The target is pyridoxamine 5'-phosphate oxidase from Humibacillus sp. DSM 29435.

Target sequence: MLSPPQCRERLESKEVGRVGWVSAHRPRILPVSYTCFDDFIVIRTVEGRTLSHLTRRAPVVFEVDDLDESGRRGWSVIVNGFSGSIVAPNEAALVWKSDLAQPWAPGQRPLLIAISIETITGRVFGS

Starting antibody Fv, numbered sequentially along each chain: VH: QVQLLESGAELARPGASVKLSCKASGYTFTSSFMQWVRQRPGQGLEWIGAIYPGSGSTRYSQKFKGKATLTADTSSSTASMQLSSLASEDSAVYYCARNERDRDYWGQGTSVTVSS VL: DIQMTQSPSSLSASLGGKVTITCKANQDIYNNLAWYQHKPGKGPRLLIYYVFKHASGISSRFSGSGSGRDYSFSISNLEPEDAATYYCLQYNQLPLTFGGGTKLEIK

Predicted starting complex, target first:
Amino acid sequence: MLSPPQCRERLESKEVGRVGWVSAHRPRILPVSYTCFDDFIVIRTVEGRTLSHLTRRAPVVFEVDDLDESGRRGWSVIVNGFSGSIVAPNEAALVWKSDLAQPWAPGQRPLLIAISIETITGRVFGS
Amino acid sequence: QVQLLESGAELARPGASVKLSCKASGYTFTSSFMQWVRQRPGQGLEWIGAIYPGSGSTRYSQKFKGKATLTADTSSSTASMQLSSLASEDSAVYYCARNERDRDYWGQGTSVTVSS
Amino acid sequence: DIQMTQSPSSLSASLGGKVTITCKANQDIYNNLAWYQHKPGKGPRLLIYYVFKHASGISSRFSGSGSGRDYSFSISNLEPEDAATYYCLQYNQLPLTFGGGTKLEIK
Repeated sequence: MLSPPQCRERLESKEVGRVGWVSAHRPRILPVSYTCFDDFIVIRTVEGRTLSHLTRRAPVVFEVDDLDESGRRGWSVIVNGFSGSIVAPNEAALVWKSDLAQPWAPGQRPLLIAISIETITGRVFGS
Repeated sequence: QVQLLESGAELARPGASVKLSCKASGYTFTSSFMQWVRQRPGQGLEWIGAIYPGSGSTRYSQKFKGKATLTADTSSSTASMQLSSLASEDSAVYYCARNERDRDYWGQGTSVTVSS
Repeated sequence: DIQMTQSPSSLSASLGGKVTITCKANQDIYNNLAWYQHKPGKGPRLLIYYVFKHASGISSRFSGSGSGRDYSFSISNLEPEDAATYYCLQYNQLPLTFGGGTKLEIK
């Protein structure tokens, strides 16, 4: 079992995870690119897409892992928290890691969703 | 109501340093970026950098690295910019600013004059 | 760094008229563009963001358009209070960069 600091280190080491939420009483999950900023997991989406409603506060789960090809070794981290906004839409460049080339498609309006970290747990698998 | 109150005008000699302050009120200081912009006489606006007071994380325009140092004091809700090794090119009006979704707030500007 | 070329650098117009200002970026900025008004002795004021969206409390007399590298800003039904310097700002990437500004005088 990973300690909270070890979980945070793992979280900061990756760029892709999964966000889970509830919509119309059904569980939803999507893979997302993310970065860490302050005490938040920050994900990028486009206004009008499925995730855009998460700029309002909602309960969410976030998962990231690194497993070898066998699925027998590695780790996973799970965060429970709440979605929301932490910066103005026109401040996205201040938060998103600039050395990660993630070009927006032409005509899309970028949004940042922040996930607060309420609980963080992690597992280490195998040897 | 959000207010950004900047410190008073500065007159300095070349080579000196000055520290400009921007006192914030009316919002959660630690949860919003504070940005700094300047305008030299007869010139347009230039972005200097930004600080997130909650973590102290900073962003700088490359032009101002080594010239400007951004800090924040959360106990007094005050963002500060120190300008070092002043030269005549640093004479300008300096603004602090904060953005919120579809609205912005700016200080009134602090004039810095560098003269021999 | 993204360069923003703003034109014209100044213009003069009559009350009730319309003016148009342009900004051209040296690379695609994906509509991450804002327009600001700046009057002497005051801080700048956000008018338009994301090319065409009005900031809170901003009159519909102000409008924006464009895409890619080419963007325009217009003021219709000019009023005396519109005398100011106007700037575009790209916020697609750091450093944030302003256009050179356009000084508008009202006759």

All structures and effects on binding described here were computed, and none was measured.

## Heavy-chain Arg59Lys

Predicted affinity decreased with heavy-chain Arg59Lys, so the starting design remained the current lead. In CDR-H2, Arg59 had rested against target Leu94, a helix residue, and hydrogen-bonded to its backbone. The mutant could not be placed reliably. Lysine keeps the charge, but probably could not reproduce the reach and bonding geometry of the guanidinium group.

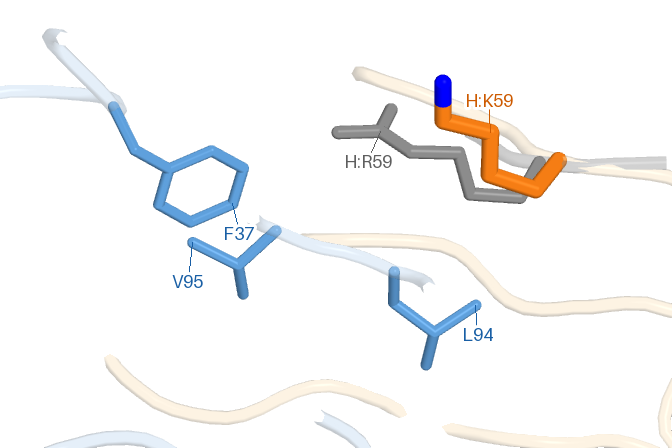
Heavy-chain Arg59Lys beside target Phe37, Leu94 and Val95, with the old side chain gray, the new one orange and target residues blue. Dashes in these pictures mark polar contacts in a single prediction; the text counts only contacts that most of the models share.

## Heavy-chain Phe33Ile

Heavy-chain Phe33Ile was expected to reduce affinity sharply. The CDR-H1 phenylalanine had sat against a hydrophobic patch made of target Phe37, Val87, Leu94 and Val95. No dependable binding mode emerged with isoleucine, suggesting that a shorter, branched side chain could not cover the patch as the flat ring did.

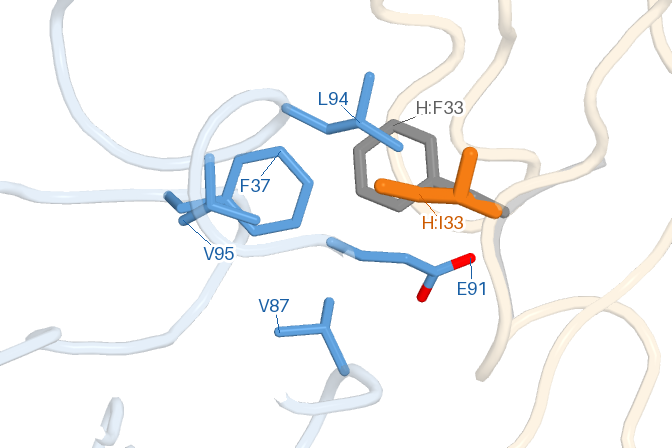
Heavy-chain Phe33Ile overlaid on the earlier pose, near target Phe37, Val87, Leu94 and Val95.

## Heavy-chain Phe33Leu + Glu100Ile, light-chain Tyr91His

The mutant combining heavy-chain Phe33Leu + Glu100Ile with light-chain Tyr91His underperformed badly in silico. Besides removing the Phe33 ring, it replaced Glu100 (CDR-H3), which had only grazed target Ala88, and Tyr91 (CDR-L3), which had leaned on target Asn90. Its placement was uncertain. Losing the ring was a plausible cause, though the changes could not be separated.

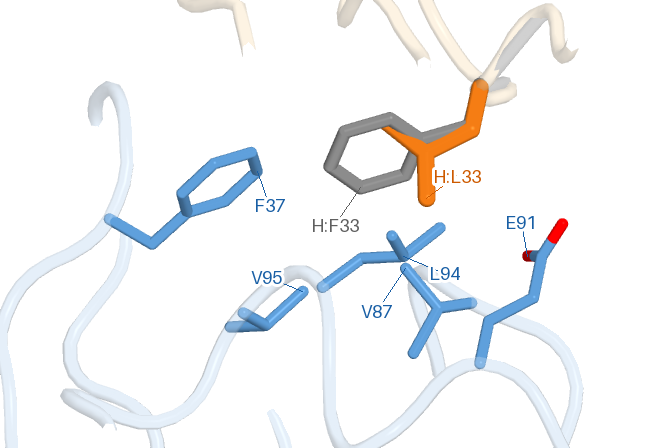
Heavy-chain Phe33Leu superimposed on the earlier pose, among target Phe37, Val87, Leu94 and Val95.

## Light-chain Tyr30Val + Lys53Tyr + Leu96Ile

With light-chain Tyr30Val + Lys53Tyr + Leu96Ile, the modelled interaction got much stronger, and this mutant became the current lead. Lys53 in CDR-L2 had held a positive charge close to target Arg109. Tyrosine instead lay along the target's Gly107–Arg109 loop and hydrogen-bonded to its backbone. Position 30 in CDR-L1 traded contact with target Trp104 for Pro103, while position 96 made no consistent contact before or after.

The pose also shifted, bringing hydrogen bonds from heavy-chain Ser55 to target Asp38 and from heavy-chain Asn99 to target Glu91, although some other contacts disappeared. Relief of charge repulsion was a reasonable explanation, but no change was tested alone.

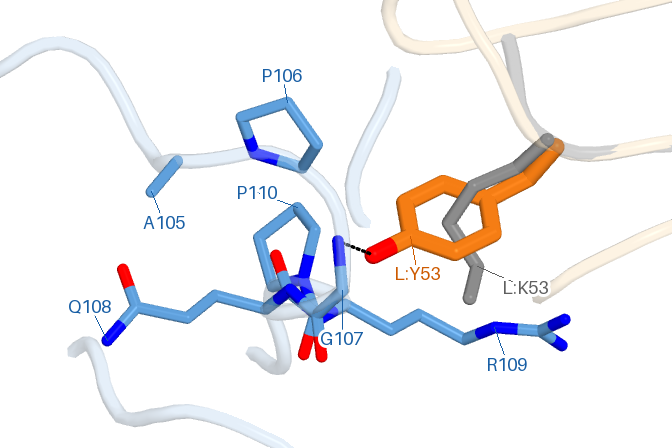
Light-chain Lys53Tyr beside target Gly107, Gln108 and Arg109, with the old binder laid onto the new pose.

## Heavy-chain Arg59Lys in the new background

On the updated lead, heavy-chain Arg59Lys was predicted to be very harmful. Lysine still touched target Leu94 but lacked arginine's hydrogen bond to its backbone, and the bond between heavy-chain Asn99 and target Glu91 went too. Positive charge alone was apparently not enough here.

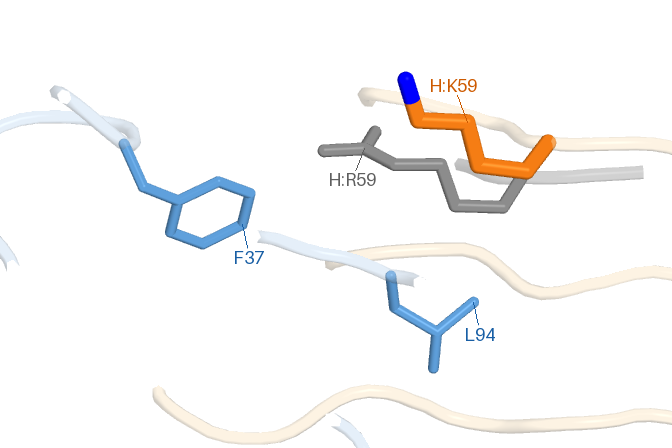
Heavy-chain Arg59Lys next to target Phe37 and Leu94.

## Heavy-chain Arg59Leu + Asp102Leu, light-chain Tyr53Ile

Predicted affinity fell steeply for heavy-chain Arg59Leu + Asp102Leu with light-chain Tyr53Ile. The aliphatic replacements could not supply the side-chain hydrogen bonds that Arg59 and Tyr53 had offered the target backbone. Asp102 in CDR-H3 had made only marginal contact with target Arg109. The model found no convincing arrangement, and any of the changes might have contributed.

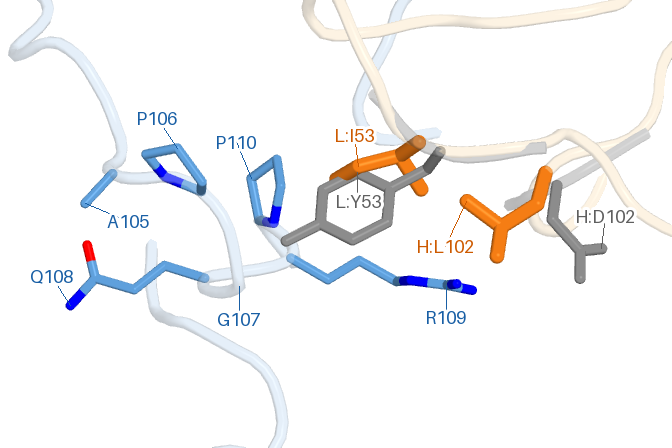
Light-chain Tyr53Ile and heavy-chain Asp102Leu overlaid on the earlier pose, by target residues Ala105 to Pro110.

## Heavy-chain Arg59Phe

Heavy-chain Arg59Phe made the modelled interaction much weaker. The ring kept contact with target Leu94 but could not donate a hydrogen bond to its backbone. Heavy-chain Trp47 also lost touch with that leucine, and light-chain Val30 with target Pro103. Hydrophobic bulk seemed a poor substitute for arginine's polar tip.

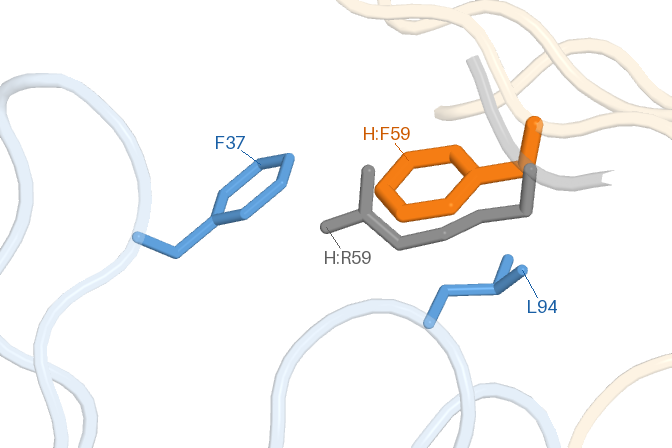
Heavy-chain Arg59Phe alongside target Phe37 and Leu94.

## Light-chain Tyr91Phe

Light-chain Tyr91Phe was predicted to be harmless, but offered no gain and was not kept. Phenylalanine rested on target Asn90 as tyrosine had, and light-chain Tyr50 picked up a hydrogen bond to the backbone of target Pro89. The hydroxyl at position 91 appeared dispensable.

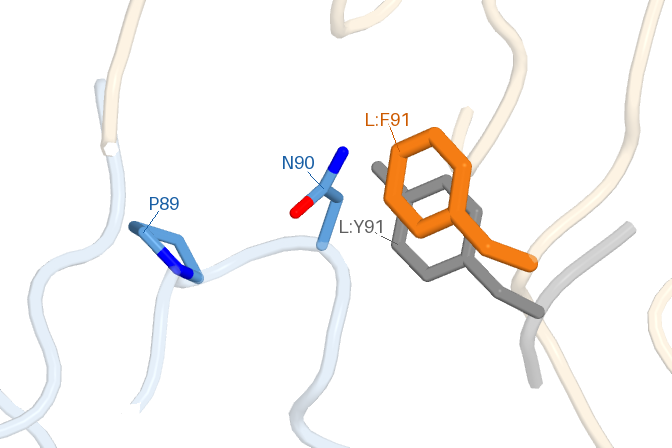
Light-chain Tyr91Phe near target Pro89 and Asn90.

## Light-chain Gln93Trp

The light-chain Gln93Trp mutant underperformed the current lead in silico. This CDR-L3 glutamine had only brushed target Ala93, whereas tryptophan lay against target Asp99. A large, mostly nonpolar ring may have been an awkward neighbour for a carboxylate, but the contacts gave no clear explanation.

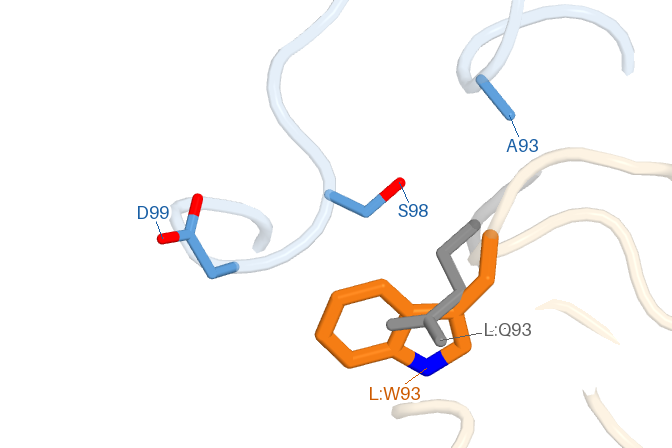
Light-chain Gln93Trp with target Ala93, Ser98 and Asp99.

## Heavy-chain Ser55Thr + Arg101Lys, light-chain Tyr53Lys

Together, heavy-chain Ser55Thr + Arg101Lys and light-chain Tyr53Lys were expected to reduce affinity greatly. Ser55 in CDR-H2 had hydrogen-bonded to target Asp38, and Arg101 in CDR-H3 had formed a salt bridge with target Glu47 while touching Pro89 and Leu111. The mutant had no trustworthy pose. Returning a lysine to the vicinity of target Arg109 may have restored repulsion, though the heavy-chain changes could also have been responsible.

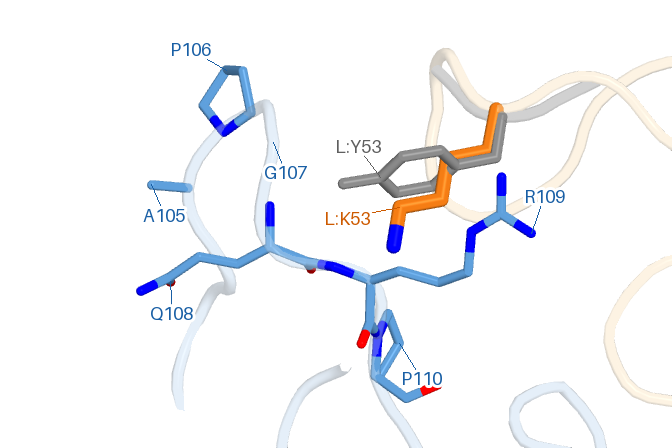
Light-chain Tyr53Lys superimposed on the earlier pose, beside target Gly107, Gln108 and Arg109.

## Light-chain Tyr49Asp

Predicted affinity increased with light-chain Tyr49Asp, which was carried forward into the current lead. This framework position, just before CDR-L2, went from a hydrogen bond with target Arg109 to a salt bridge, so charge complementarity probably helped. Elsewhere, heavy-chain Phe33 regained target Val87, heavy-chain Ser57 reached target Phe37, and heavy-chain Asn99 moved its hydrogen bond from target Glu91 to Asn90. Light-chain Tyr50 lost contact with target Trp104.

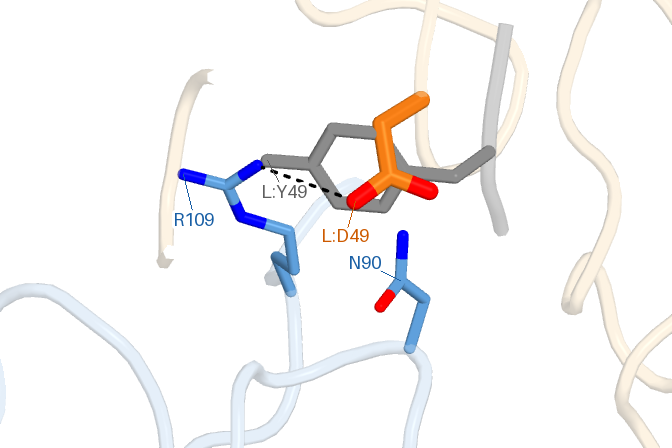
Light-chain Tyr49Asp with target Asn90 and Arg109.

## Light-chain Tyr91Phe with Asp49 present

In this background, light-chain Tyr91Phe left predicted affinity essentially unchanged and was not adopted. The ring still met target Asn90. Light-chain Asp49 exchanged its salt bridge with target Arg109 for a hydrogen bond to Asn90, light-chain Tyr50 engaged target Pro89, and heavy-chain contacts with target Val87 and Phe37 thinned. These gains and losses may have balanced, which suggested that the salt bridge was replaceable.

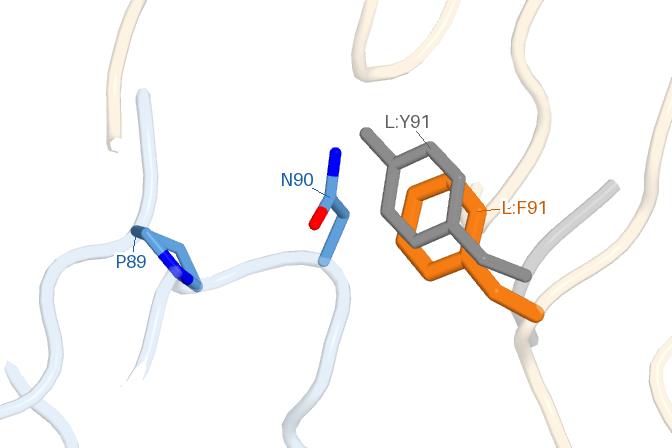
Light-chain Tyr91Phe beside target Pro89 and Asn90.

## Heavy-chain Tyr52Lys

The modelled interaction weakened markedly with heavy-chain Tyr52Lys. The CDR-H2 tyrosine had covered target Phe37 and Ile86, while lysine reached only Phe37. Contacts around target Glu91 also rearranged: heavy-chain Phe33 now engaged it, but heavy-chain Gln35 lost its hydrogen bond there. A flexible, charged side chain probably suited this hydrophobic surface poorly, even with target Asp38 nearby.

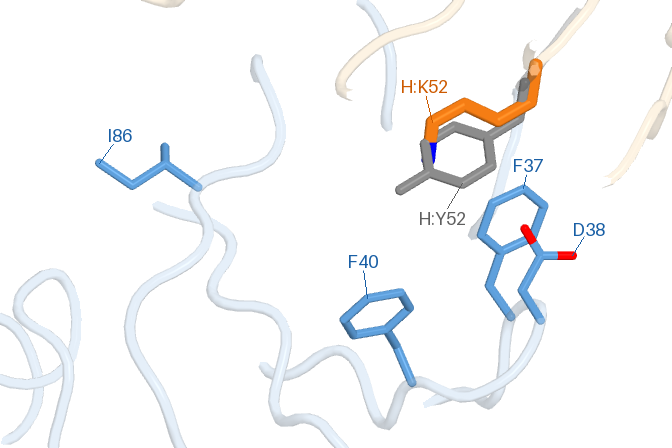
Heavy-chain Tyr52Lys among target Phe37, Asp38, Phe40 and Ile86.

## Heavy-chain Arg59Val

Heavy-chain Arg59Val caused a large drop in predicted affinity. Valine, presumably too short to reach target Leu94, made no lasting contact with the target. The pose shifted, and heavy-chain Phe33, Ser55 and Ser57 lost their respective contacts with target Val87, Asp38 and Phe37. Arginine may therefore have helped hold this whole side of the interface in place.

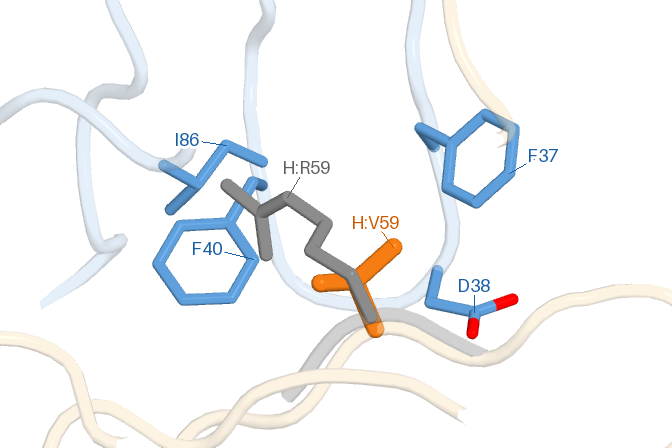
Heavy-chain Arg59Val with target Phe37, Asp38, Phe40 and Ile86, the old binder laid onto the new pose.

## Heavy-chain Phe33Met + Asn99Glu, light-chain Tyr53His

Combining heavy-chain Phe33Met + Asn99Glu with light-chain Tyr53His was predicted to be severely harmful. Phe33 had covered the hydrophobic patch, Asn99 in CDR-H3 had bonded to target Asn90 and touched Glu91, and Tyr53 had engaged target Gly107 and Arg109. The mutant could not be positioned with confidence. Losing the phenyl ring and putting an acid beside target Glu91 were both plausible liabilities, but no change was isolated.

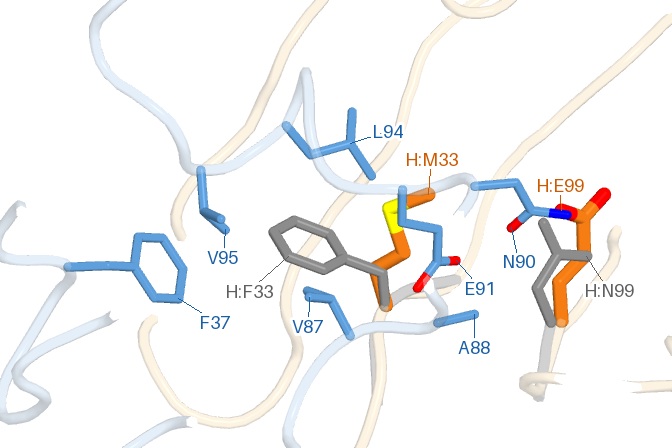
Heavy-chain Phe33Met + Asn99Glu overlaid on the earlier pose, near target Phe37, Val87, Asn90, Glu91 and Leu94.

## Light-chain Tyr53Phe

Light-chain Tyr53Phe performed on a par with the current lead in silico, and tyrosine was retained. Phenylalanine stayed against target Arg109 but gave up the hydrogen bond to the Gly107 backbone. Elsewhere, heavy-chain Phe33 lost target Val87, and heavy-chain Asp102 no longer sat close to the like-charged target Glu47. The ring seemed to matter more than its hydroxyl.

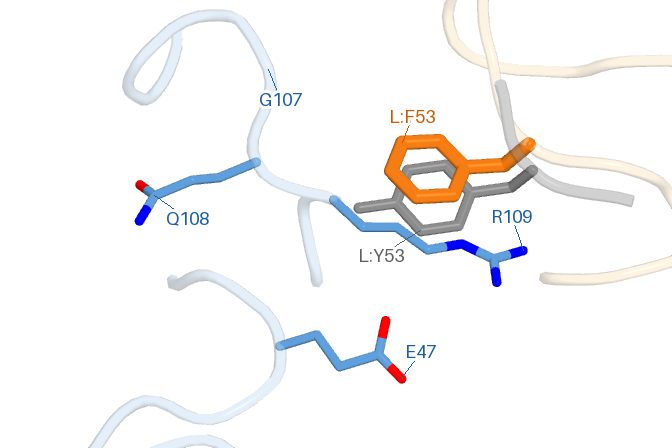
Light-chain Tyr53Phe with target Glu47, Gly107, Gln108 and Arg109.

## What the predictions favored

The best design carried light-chain Tyr30Val + Tyr49Asp + Lys53Tyr + Leu96Ile and an unchanged heavy chain. It far outperformed the starting design in silico, although its modelled interface was only moderately confident.

Final sequence: VH: QVQLLESGAELARPGASVKLSCKASGYTFTSSFMQWVRQRPGQGLEWIGAIYPGSGSTRYSQKFKGKATLTADTSSSTASMQLSSLASEDSAVYYCARNERDRDYWGQGTSVTVSS VL: DIQMTQSPSSLSASLGGKVTITCKANQDIVNNLAWYQHKPGKGPRLLIDYVFYHASGISSRFSGSGSGRDYSFSISNLEPEDAATYYCLQYNQLPITFGGGTKLEIK

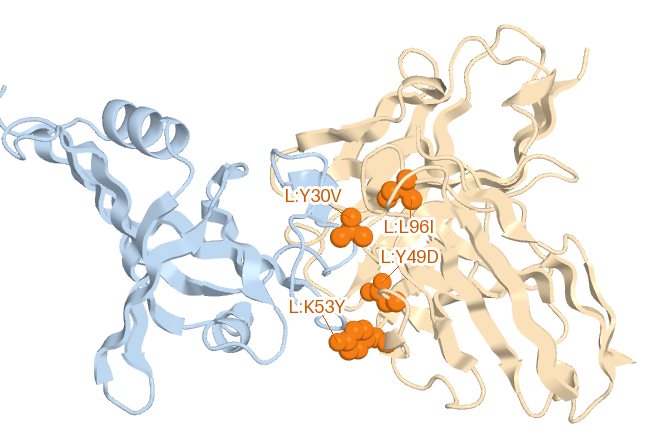
The final complex, with the target pale blue, the binder pale orange and side chains that differ from the start as orange spheres.

On the heavy chain, the predictions favored aromatic rings over the target's hydrophobic surface: Phe33 against target Phe37, Val87, Leu94 and Val95, and Tyr52 against target Phe37 and Ile86. They also favored arginine at position 59, which both touched target Leu94 and bonded to its backbone. Heavy-chain Gln35, Ser55, Asn99 and Arg101 supplied polar partners for target Glu91, Asp38, Asn90 and Glu47, respectively, but were never changed individually.

On the light chain, the preferred partners for target Arg109 were an acid at position 49 and an uncharged aromatic ring at 53. Tyrosine and phenylalanine served about equally at 53, and also at 91 against target Asn90.

The predictions argued against replacing heavy-chain Arg59, even with lysine, and against an aliphatic residue at heavy-chain 33, lysine at heavy-chain 52 or tryptophan at light-chain 93. Lysine at light-chain 53 also looked unfavorable, though that evidence came only from combined changes.